# Nanobody substitutions against a DUF7344 protein

The target is a DUF7344 domain-containing protein from unclassified Halobacteriales.

Target sequence: MVDSPGDSEPDEIANAVFRALSNTERRYVLYYLRARRAVDVDELATVVAGWLGARESDQGIVDPEDRKRVRIRLYHDHLPRLADEGFVRYDRERVEVELEPVPETLDTVLDLSLQHERDATVGYDPGPNAGR

Starting nanobody, numbered sequentially: EVQLQASGGGLVQAGGSLRLSCAASRSIDIFIDQGWYRQAPGKQRELVASINLFGTITYPDSVKGRFAISRDNAENTVYLQMNSLKPEDTAVYYCNTYLPPRGEFWGQGTQVTVSS

Predicted starting complex, target first:
């Protein structure tokens, strides 16, 4: 081993950050957790489904079935994956999730990613149906 | 759909203060960006203050130190406190919010006029 394990390897940190952020729902999870630090999973599912719903529904109301599907993906995919990377602590008994102390790299990328959500998604919105 | 109601504008003498309010039709704690913009006749609309989901606040140099943005989540309202007003602050002020992935929403304007 050439280097001390005292510092995290830059490639390992970058890869973990990109894995976490490669999915829209995981980005939304991390945004909300950074703002709130710790939430129950039902609240998290409601927020994520609400943000996703602007894509799918002209009404803008969170469909209970959409929230349920998001909750399932949080339980079985996103939260375990984020926990495996060390970014969240997921308490299955209390049904709560908390943001762990994260690398400065993740904090910086989250700041940039949040700014880009407005730019990227505004340019995508299919304007033909906006006034309906 | 998010509806925003801007209010609090009016006529004030230079050096005075006003507080603008932007009431939202739904909870504001989920908006990833909220802000105030202004537009004077013949000019481009410009940012005056913004606050994002993480609580990061941005002001342009022209108002820094004189204006303050704040939120009241219980009242679903964003405020702009404007102090030490100058005639060049005269404009129509608009509040704006963004809810991903597509939800950019604007309030109606409120006129602020600062007399010499």
């Amino acid at each position: 081993m050439v280097d001390s394990p005292g510092d995290s390897e830059p490639d390992e940190i970058a890869n973990a950050v990109f894995r976490a952020l490669s999915n829209t729902e995981r980005r939304y999870v991390l945004y909300y957790l950074r703002a709130r630090r710790a939430v129950d999973v039902d609240e998290l599912a409601t927020v994520v489904a609400g943000w996703l719903g602007a894509r799918e529904s002209d009404q803008g109301i969170v469909d209970p079935e959409d929230r349920k599907r998001v909750r399932i993906r949080l339980y079985h995919d996103h939260l375990p994956r984020l926990a495996d990377e060390g970014f969240v602590r997921y308490d299955r008994e209390r049904v709560e999730v908390e943001l762990e102390p994260v690398p400065e790299t993740l904090d910086t990328v989250l700041d940039l990613s949040l700014q880009h959500e407005r730019d990227a998604t505004v340019g995508y919105d299919p304007g033909p149906n906006a006034g309906r | 759909e998010v509806q925003l109601q801007a209010s609090g504008g009016g006529l004030v003498q230079a050096g005075g203060s006003l507080r603008l309010s932007c009431a939202a039709s739904r909870s504001i704690d989920i908006f990833i960006d909220q802000g105030w913009y202004r537009q004077a006749p013949g000019k481009q609309r410009e940012l005056v203050a913004s606050i994002n989901l993480f609580g990061t606040i941005t002001y342009p140099d022209s108002v820094k130190g004189r204006f303050a943005i704040s939120r009241d989540n219980a009242e679903n309202t964003v405020y702009l406190q404007m102090n030490s007003l100058k005639p060049e602050d005269t404009a129509v002020y608009y509040c704006n919010t963004y809810l991903p992935p597509r939800g950019e929403f604007w309030g109606q304007g409120t006129q602020v006029t600062v007399s010499s």

All structures and effects on binding described here are computed, not measured.

## Step 1: F54Y + P100F + P101E

What happens when CDR2 gains a hydroxyl and CDR3 loses its prolines?

Prediction: Binding is expected to be much stronger, and all three substitutions are kept. F100 retains proline's contacts with target Y28 and W51 and adds Y31, L114 and E117, a largely hydrophobic patch that plausibly suits an aromatic ring. Binder Y54 adds a hydrogen bond to the target's L110 backbone, while position 101 trades target R55 and T121 for L52. No single substitution can take the credit.

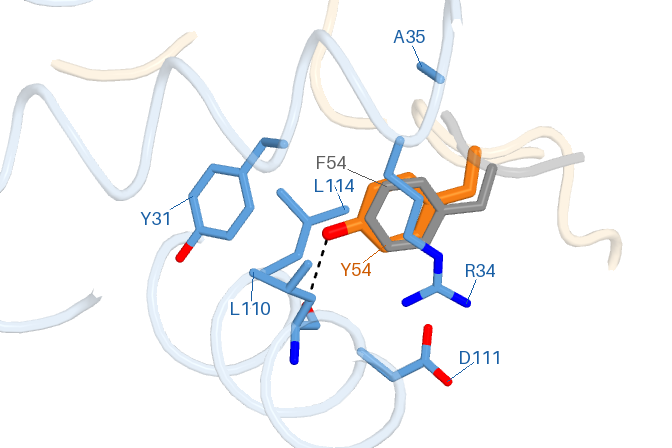
F54Y, with the old side chain gray, the new one orange, and target residues including Y31, R34 and L110 blue. Dashes in these pictures mark polar contacts in a single prediction; only those that persist from model to model count as bonds in the text.

## Step 2: L53F + Y54S + F100W

What if binder positions 53 and 100 grow while 54 shrinks?

Prediction: This is predicted to weaken binding greatly. No reliable pose emerges, though serine presumably cannot replace tyrosine's packing against target Y31, R34, L110 and L114.

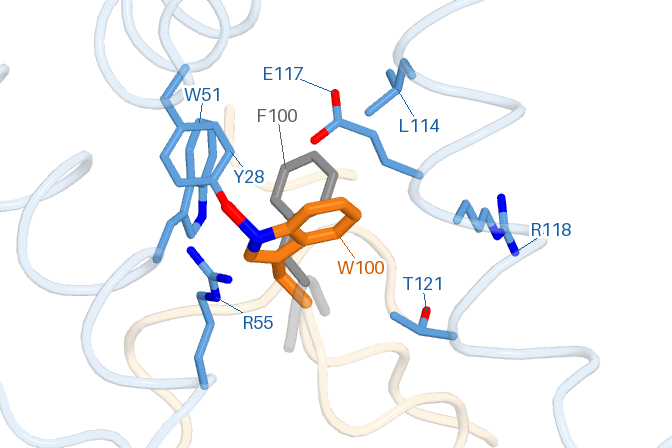
F100W near target Y28, W51, L114 and E117.

## Step 3: R26S + Y98Q

How do smaller polar residues fare in CDR1 and CDR3?

Prediction: They are expected to hurt badly. Binder S26 loses arginine's salt bridge to target E56. Q98 only grazes target R118 and T121, giving up tyrosine's hydrogen bonds to T121 and the E117 backbone, and the nanobody shifts.

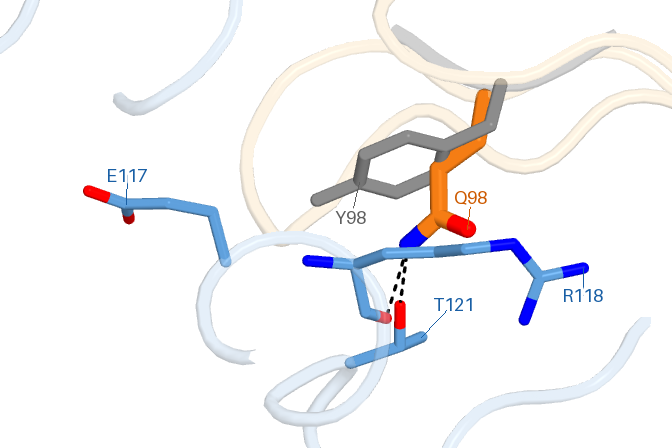
Y98Q beside target E117, R118 and T121.

## Step 4: F100I + G103Q

What do isoleucine and glutamine do in CDR3?

Prediction: Computed binding is far weaker. Binder I100 touches target W51 and A54 but loses the ring's contacts with Y28, Y31, L114 and E117. Unlike glycine, binder Q103 hydrogen-bonds to the target backbone, but the pose moves and salt bridges to target R36 and E56 break.

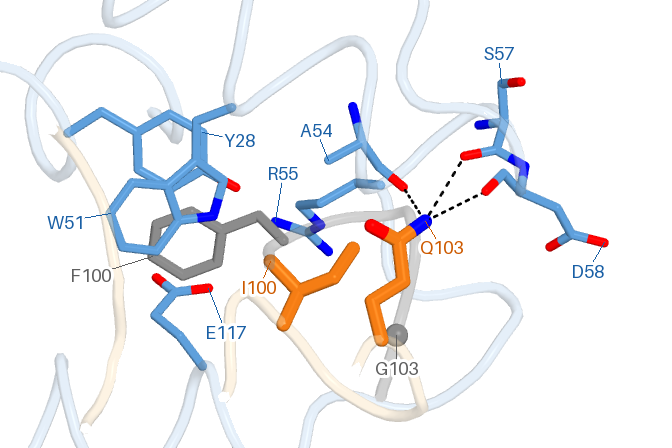
F100I + G103Q with target W51, A54, S57 and D58.

## Step 5: I30M + I32W + F100W

How does extra bulk in CDR1 and CDR3 affect binding?

Prediction: It is predicted to diminish binding. Binder M30 adds packing on target G50 and W51. Binder W32 spreads onto the patch F100 held, while W100 leaves target Y31, W51 and L114, suggesting that the large rings compete for space.

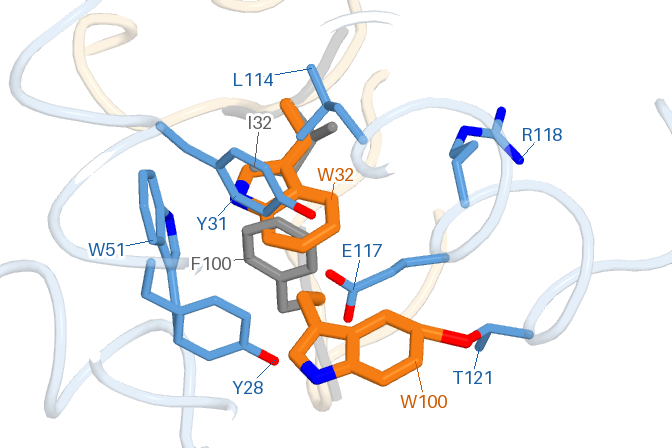
I32W + F100W among target Y28, Y31, W51 and L114.

## Step 6: D29Q + E104Q

What follows when two binder acids become neutral amides?

Prediction: The pair is expected to help, and joins the best design so far. Salt bridges to target R36 and R118 disappear, while binder Q104 stays against target V122. Binder E101 gains packing and a backbone hydrogen bond with target W51, which may offset those losses.

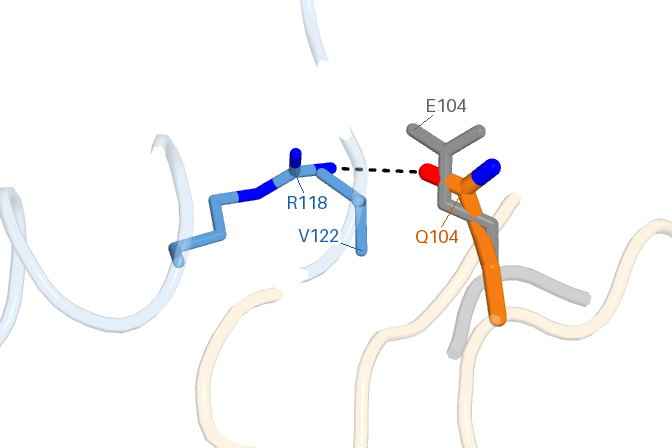
E104Q beside target R118 and V122.

## Step 7: R26K + D33N

What comes of swapping two CDR1 residues for close relatives?

Prediction: Modelled binding is much weaker, with no dependable pose. Binder R26 and D33 had formed salt bridges with target E56 and R118, respectively. Lysine keeps its charge and asparagine does not, making D33N the likelier, though unproven, cause.

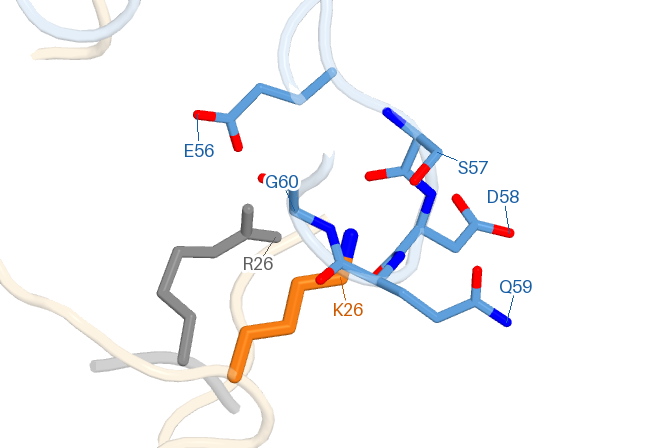
R26K laid onto the earlier design's pose, near target E56 and G60.

## Step 8: N96W + Y98V

What if the aromatic ring moves from binder position 98 to 96?

Prediction: The move is predicted to boost binding, and both substitutions carry forward. W96 lies against target R118, which asparagine hardly reached, and tryptophan generally pairs well with arginine. Binder V98 gives up tyrosine's contact with R118 and hydrogen bond to target T121, but still packs against T121 and V122.

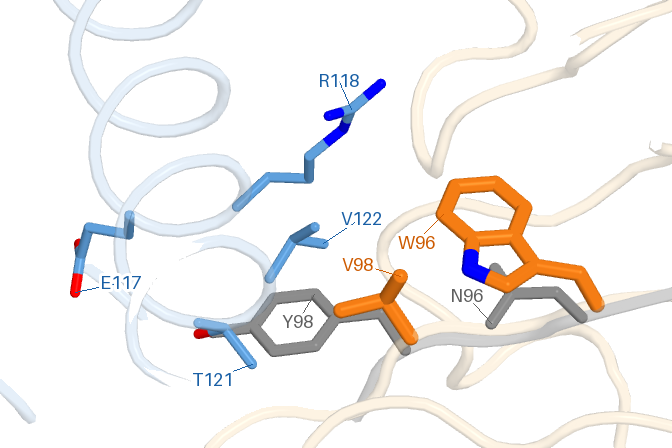
N96W + Y98V with target R118, T121 and V122.

## Step 9: F100L + Q104W

How does CDR3 respond to leucine at 100 and tryptophan at 104?

Prediction: Binding is expected to weaken sharply. The pose changes, and binder L100 loses phenylalanine's contacts with target Y31 and L114. Binder W104 adds contacts with target R118 and G127, apparently without compensating.

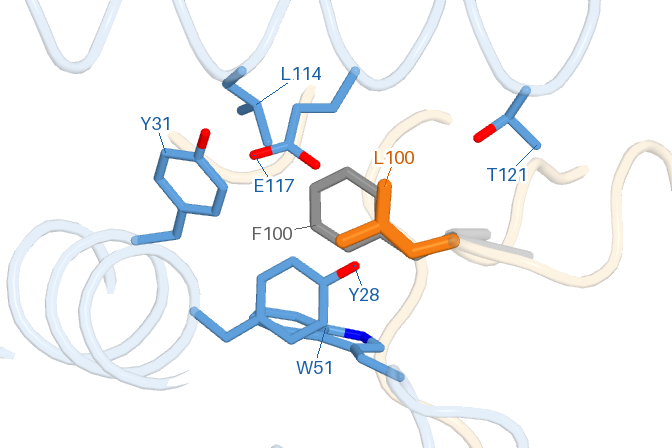
F100L among target Y28, Y31, W51 and L114.

## Step 10: I30P + Y54F

What if CDR1 takes a proline and CDR2 drops its tyrosine hydroxyl?

Prediction: This is predicted to diminish binding greatly. Binder P30 loses isoleucine's packing on target V47 and its backbone hydrogen bond to W51. Binder F54 keeps the ring contacts but cannot hydrogen-bond to the target's L110 backbone. Either loss could matter.

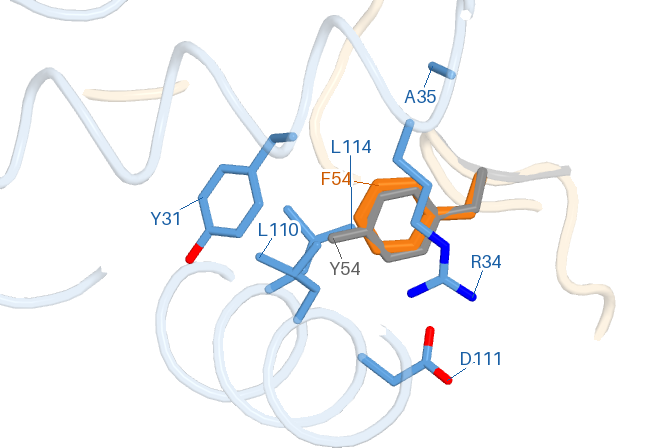
Y54F beside target Y31, R34, L110 and L114.

## Step 11: I30F + E101W

What do aromatic rings bring to binder positions 30 and 101?

Prediction: They are expected to hurt. Like the residues they replace, F30 contacts target V47 and W51, and W101 contacts target L52 and G53. The contacts do not explain the decline.

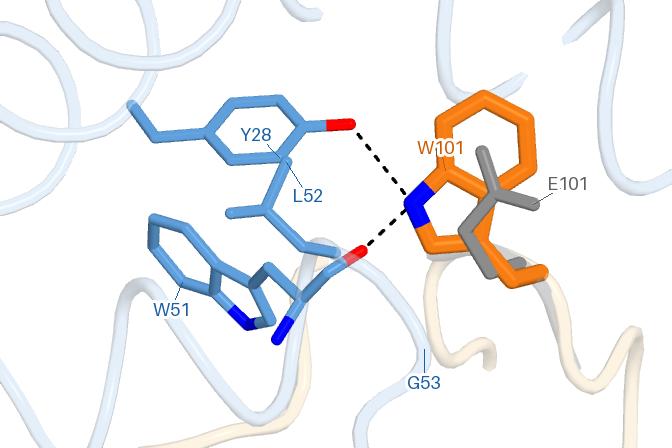
E101W near target W51, L52 and G53.

## Step 12: I30V + I32V + F100L

What is the effect of trimming three hydrophobic side chains?

Prediction: Computed binding is weaker. In a shifted pose, both valines keep and extend the isoleucines' contacts. Binder L100 again misses target Y31 and L114, making it the more plausible cause.

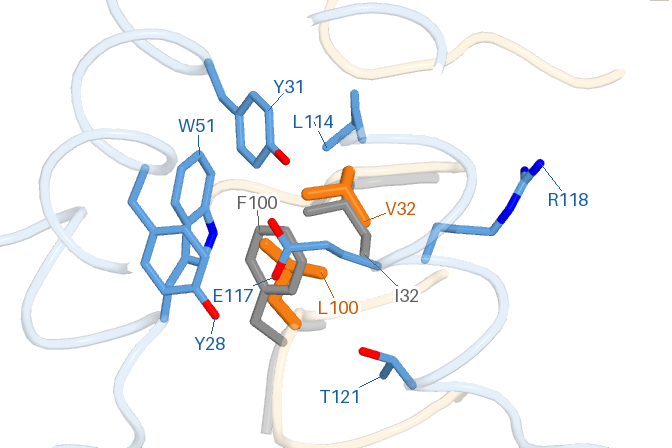
I32V + F100L among target Y31, W51, L114 and R118.

## Step 13: I30P + R102N

How does proline at binder position 30 fare alongside asparagine at 102?

Prediction: The pair is predicted to weaken binding. The nanobody shifts, and this time P30 preserves the contacts with target V47 and W51. Binder N102 loses arginine's salt bridge to target E56 and hydrogen bond to the A54 backbone, which may explain the cost.

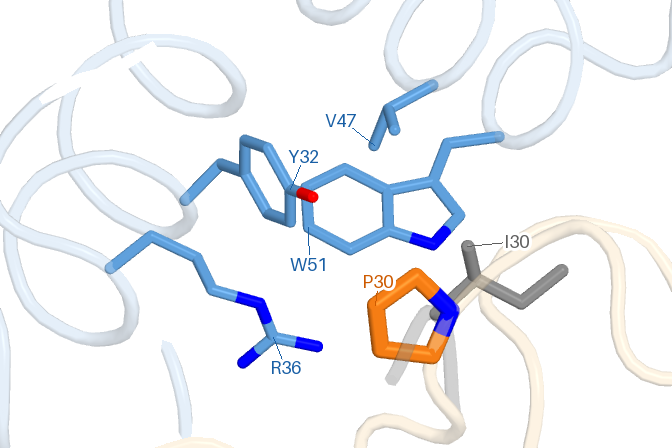
I30P near target Y32, V47 and W51.

## Step 14: R26H + I32V

What do histidine and valine change in CDR1?

Prediction: Expected binding is about the same, so the best design so far stands. Binder H26 replaces the salt bridge to target E56 with a hydrogen bond, and V32 still meets target L114 and R118. Keeping those partners may be enough.

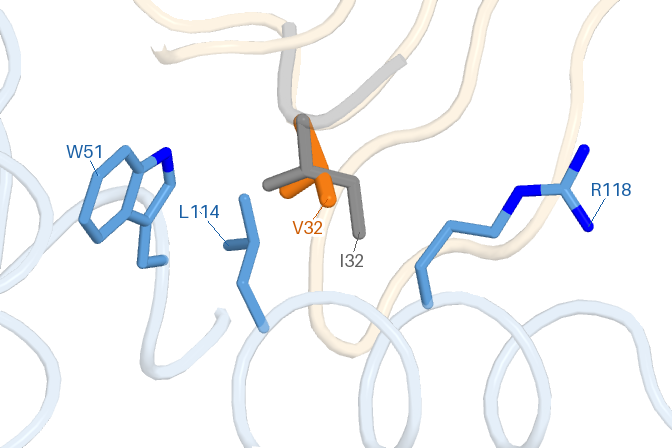
I32V beside target W51, L114 and R118.

## Step 15: R26Y + L53Y

What happens with new tyrosines in CDR1 and CDR2?

Prediction: They are expected to hurt severely, and the model finds no trustworthy pose. Binder R26 had paired with target E56, while L53 sat among target Y31, A35, W51 and L114. That space may be too tight for a ring, consistent with step 2.

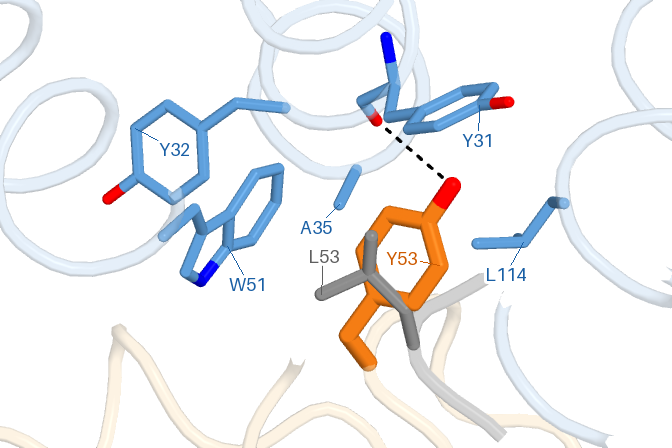
L53Y among target Y31, A35, W51 and L114.

## Step 16: I30S + Y54R

What if binder position 30 turns polar and 54 turns positive?

Prediction: Modelled binding is far weaker, and the pose is uncertain. Serine probably gives up isoleucine's packing on target V47, while arginine would replace a well-packed ring with a like charge beside target R34.

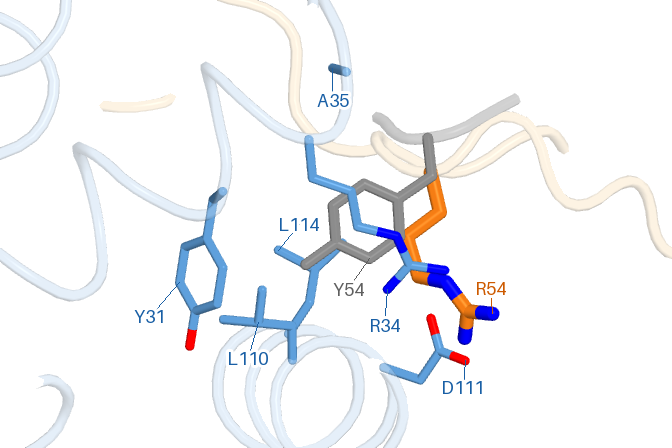
Y54R laid onto the earlier design's pose, near target Y31, R34 and L110.

## Step 17: Y54S + E101G

How do very small residues perform at binder positions 54 and 101?

Prediction: They are predicted to weaken binding substantially. S54 hydrogen-bonds to target R34 but loses tyrosine's packing and its bond to the L110 backbone. G101 trades packing on target L52 and G53 for a backbone hydrogen bond with W51. The new bonds appear insufficient to replace the lost packing.

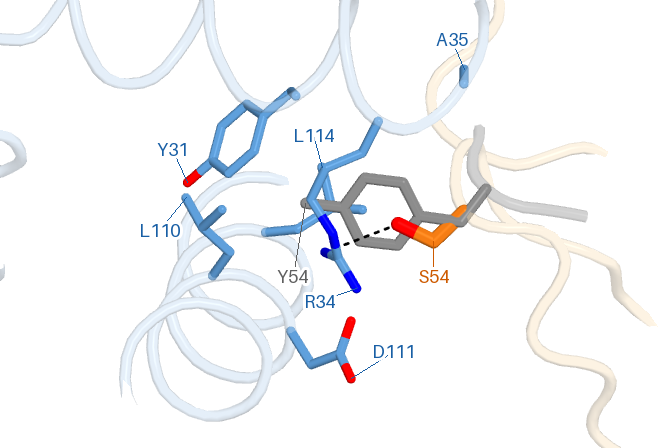
Y54S beside target Y31, R34, L110 and L114.

## What does this target want from a binder?

The best design overall carries D29Q + F54Y + N96W + Y98V + P100F + P101E + E104Q, from steps 1, 6 and 8. Its predicted binding is far stronger than the starting nanobody's.

Final sequence: EVQLQASGGGLVQAGGSLRLSCAASRSIQIFIDQGWYRQAPGKQRELVASINLYGTITYPDSVKGRFAISRDNAENTVYLQMNSLKPEDTAVYYCWTVLFERGQFWGQGTQVTVSS

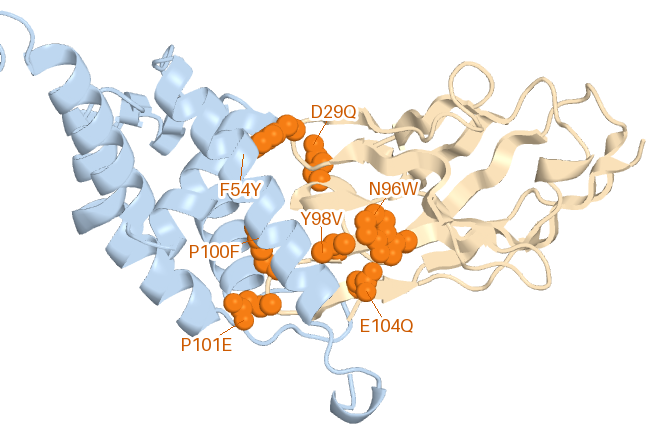
The final complex, with the target pale blue, the binder pale orange and side chains that differ from the start as orange spheres.

The predictions favor fitted hydrophobic coverage of the target's helical surface around Y28, Y31, W51 and L114. On the binder, that means phenylalanine at 100, leucine at 53, isoleucine at 30, a compact aliphatic residue at 32, and tyrosine at 54, whose hydroxyl can reach the target's L110 backbone.

Around this core, they favor binder D33 and W96 against target R118, binder V98 against target T121 and V122, and binder R102 with R26 or H26 facing target E56. The salt bridges from binder positions 29 and 104 appear dispensable.

The predictions argue against rings at binder position 53, small or positive residues at 54, aliphatic residues or tryptophan at 100, and removing the charge at 33 or 102. Because every step combines substitutions, each preference for a single position remains an inference.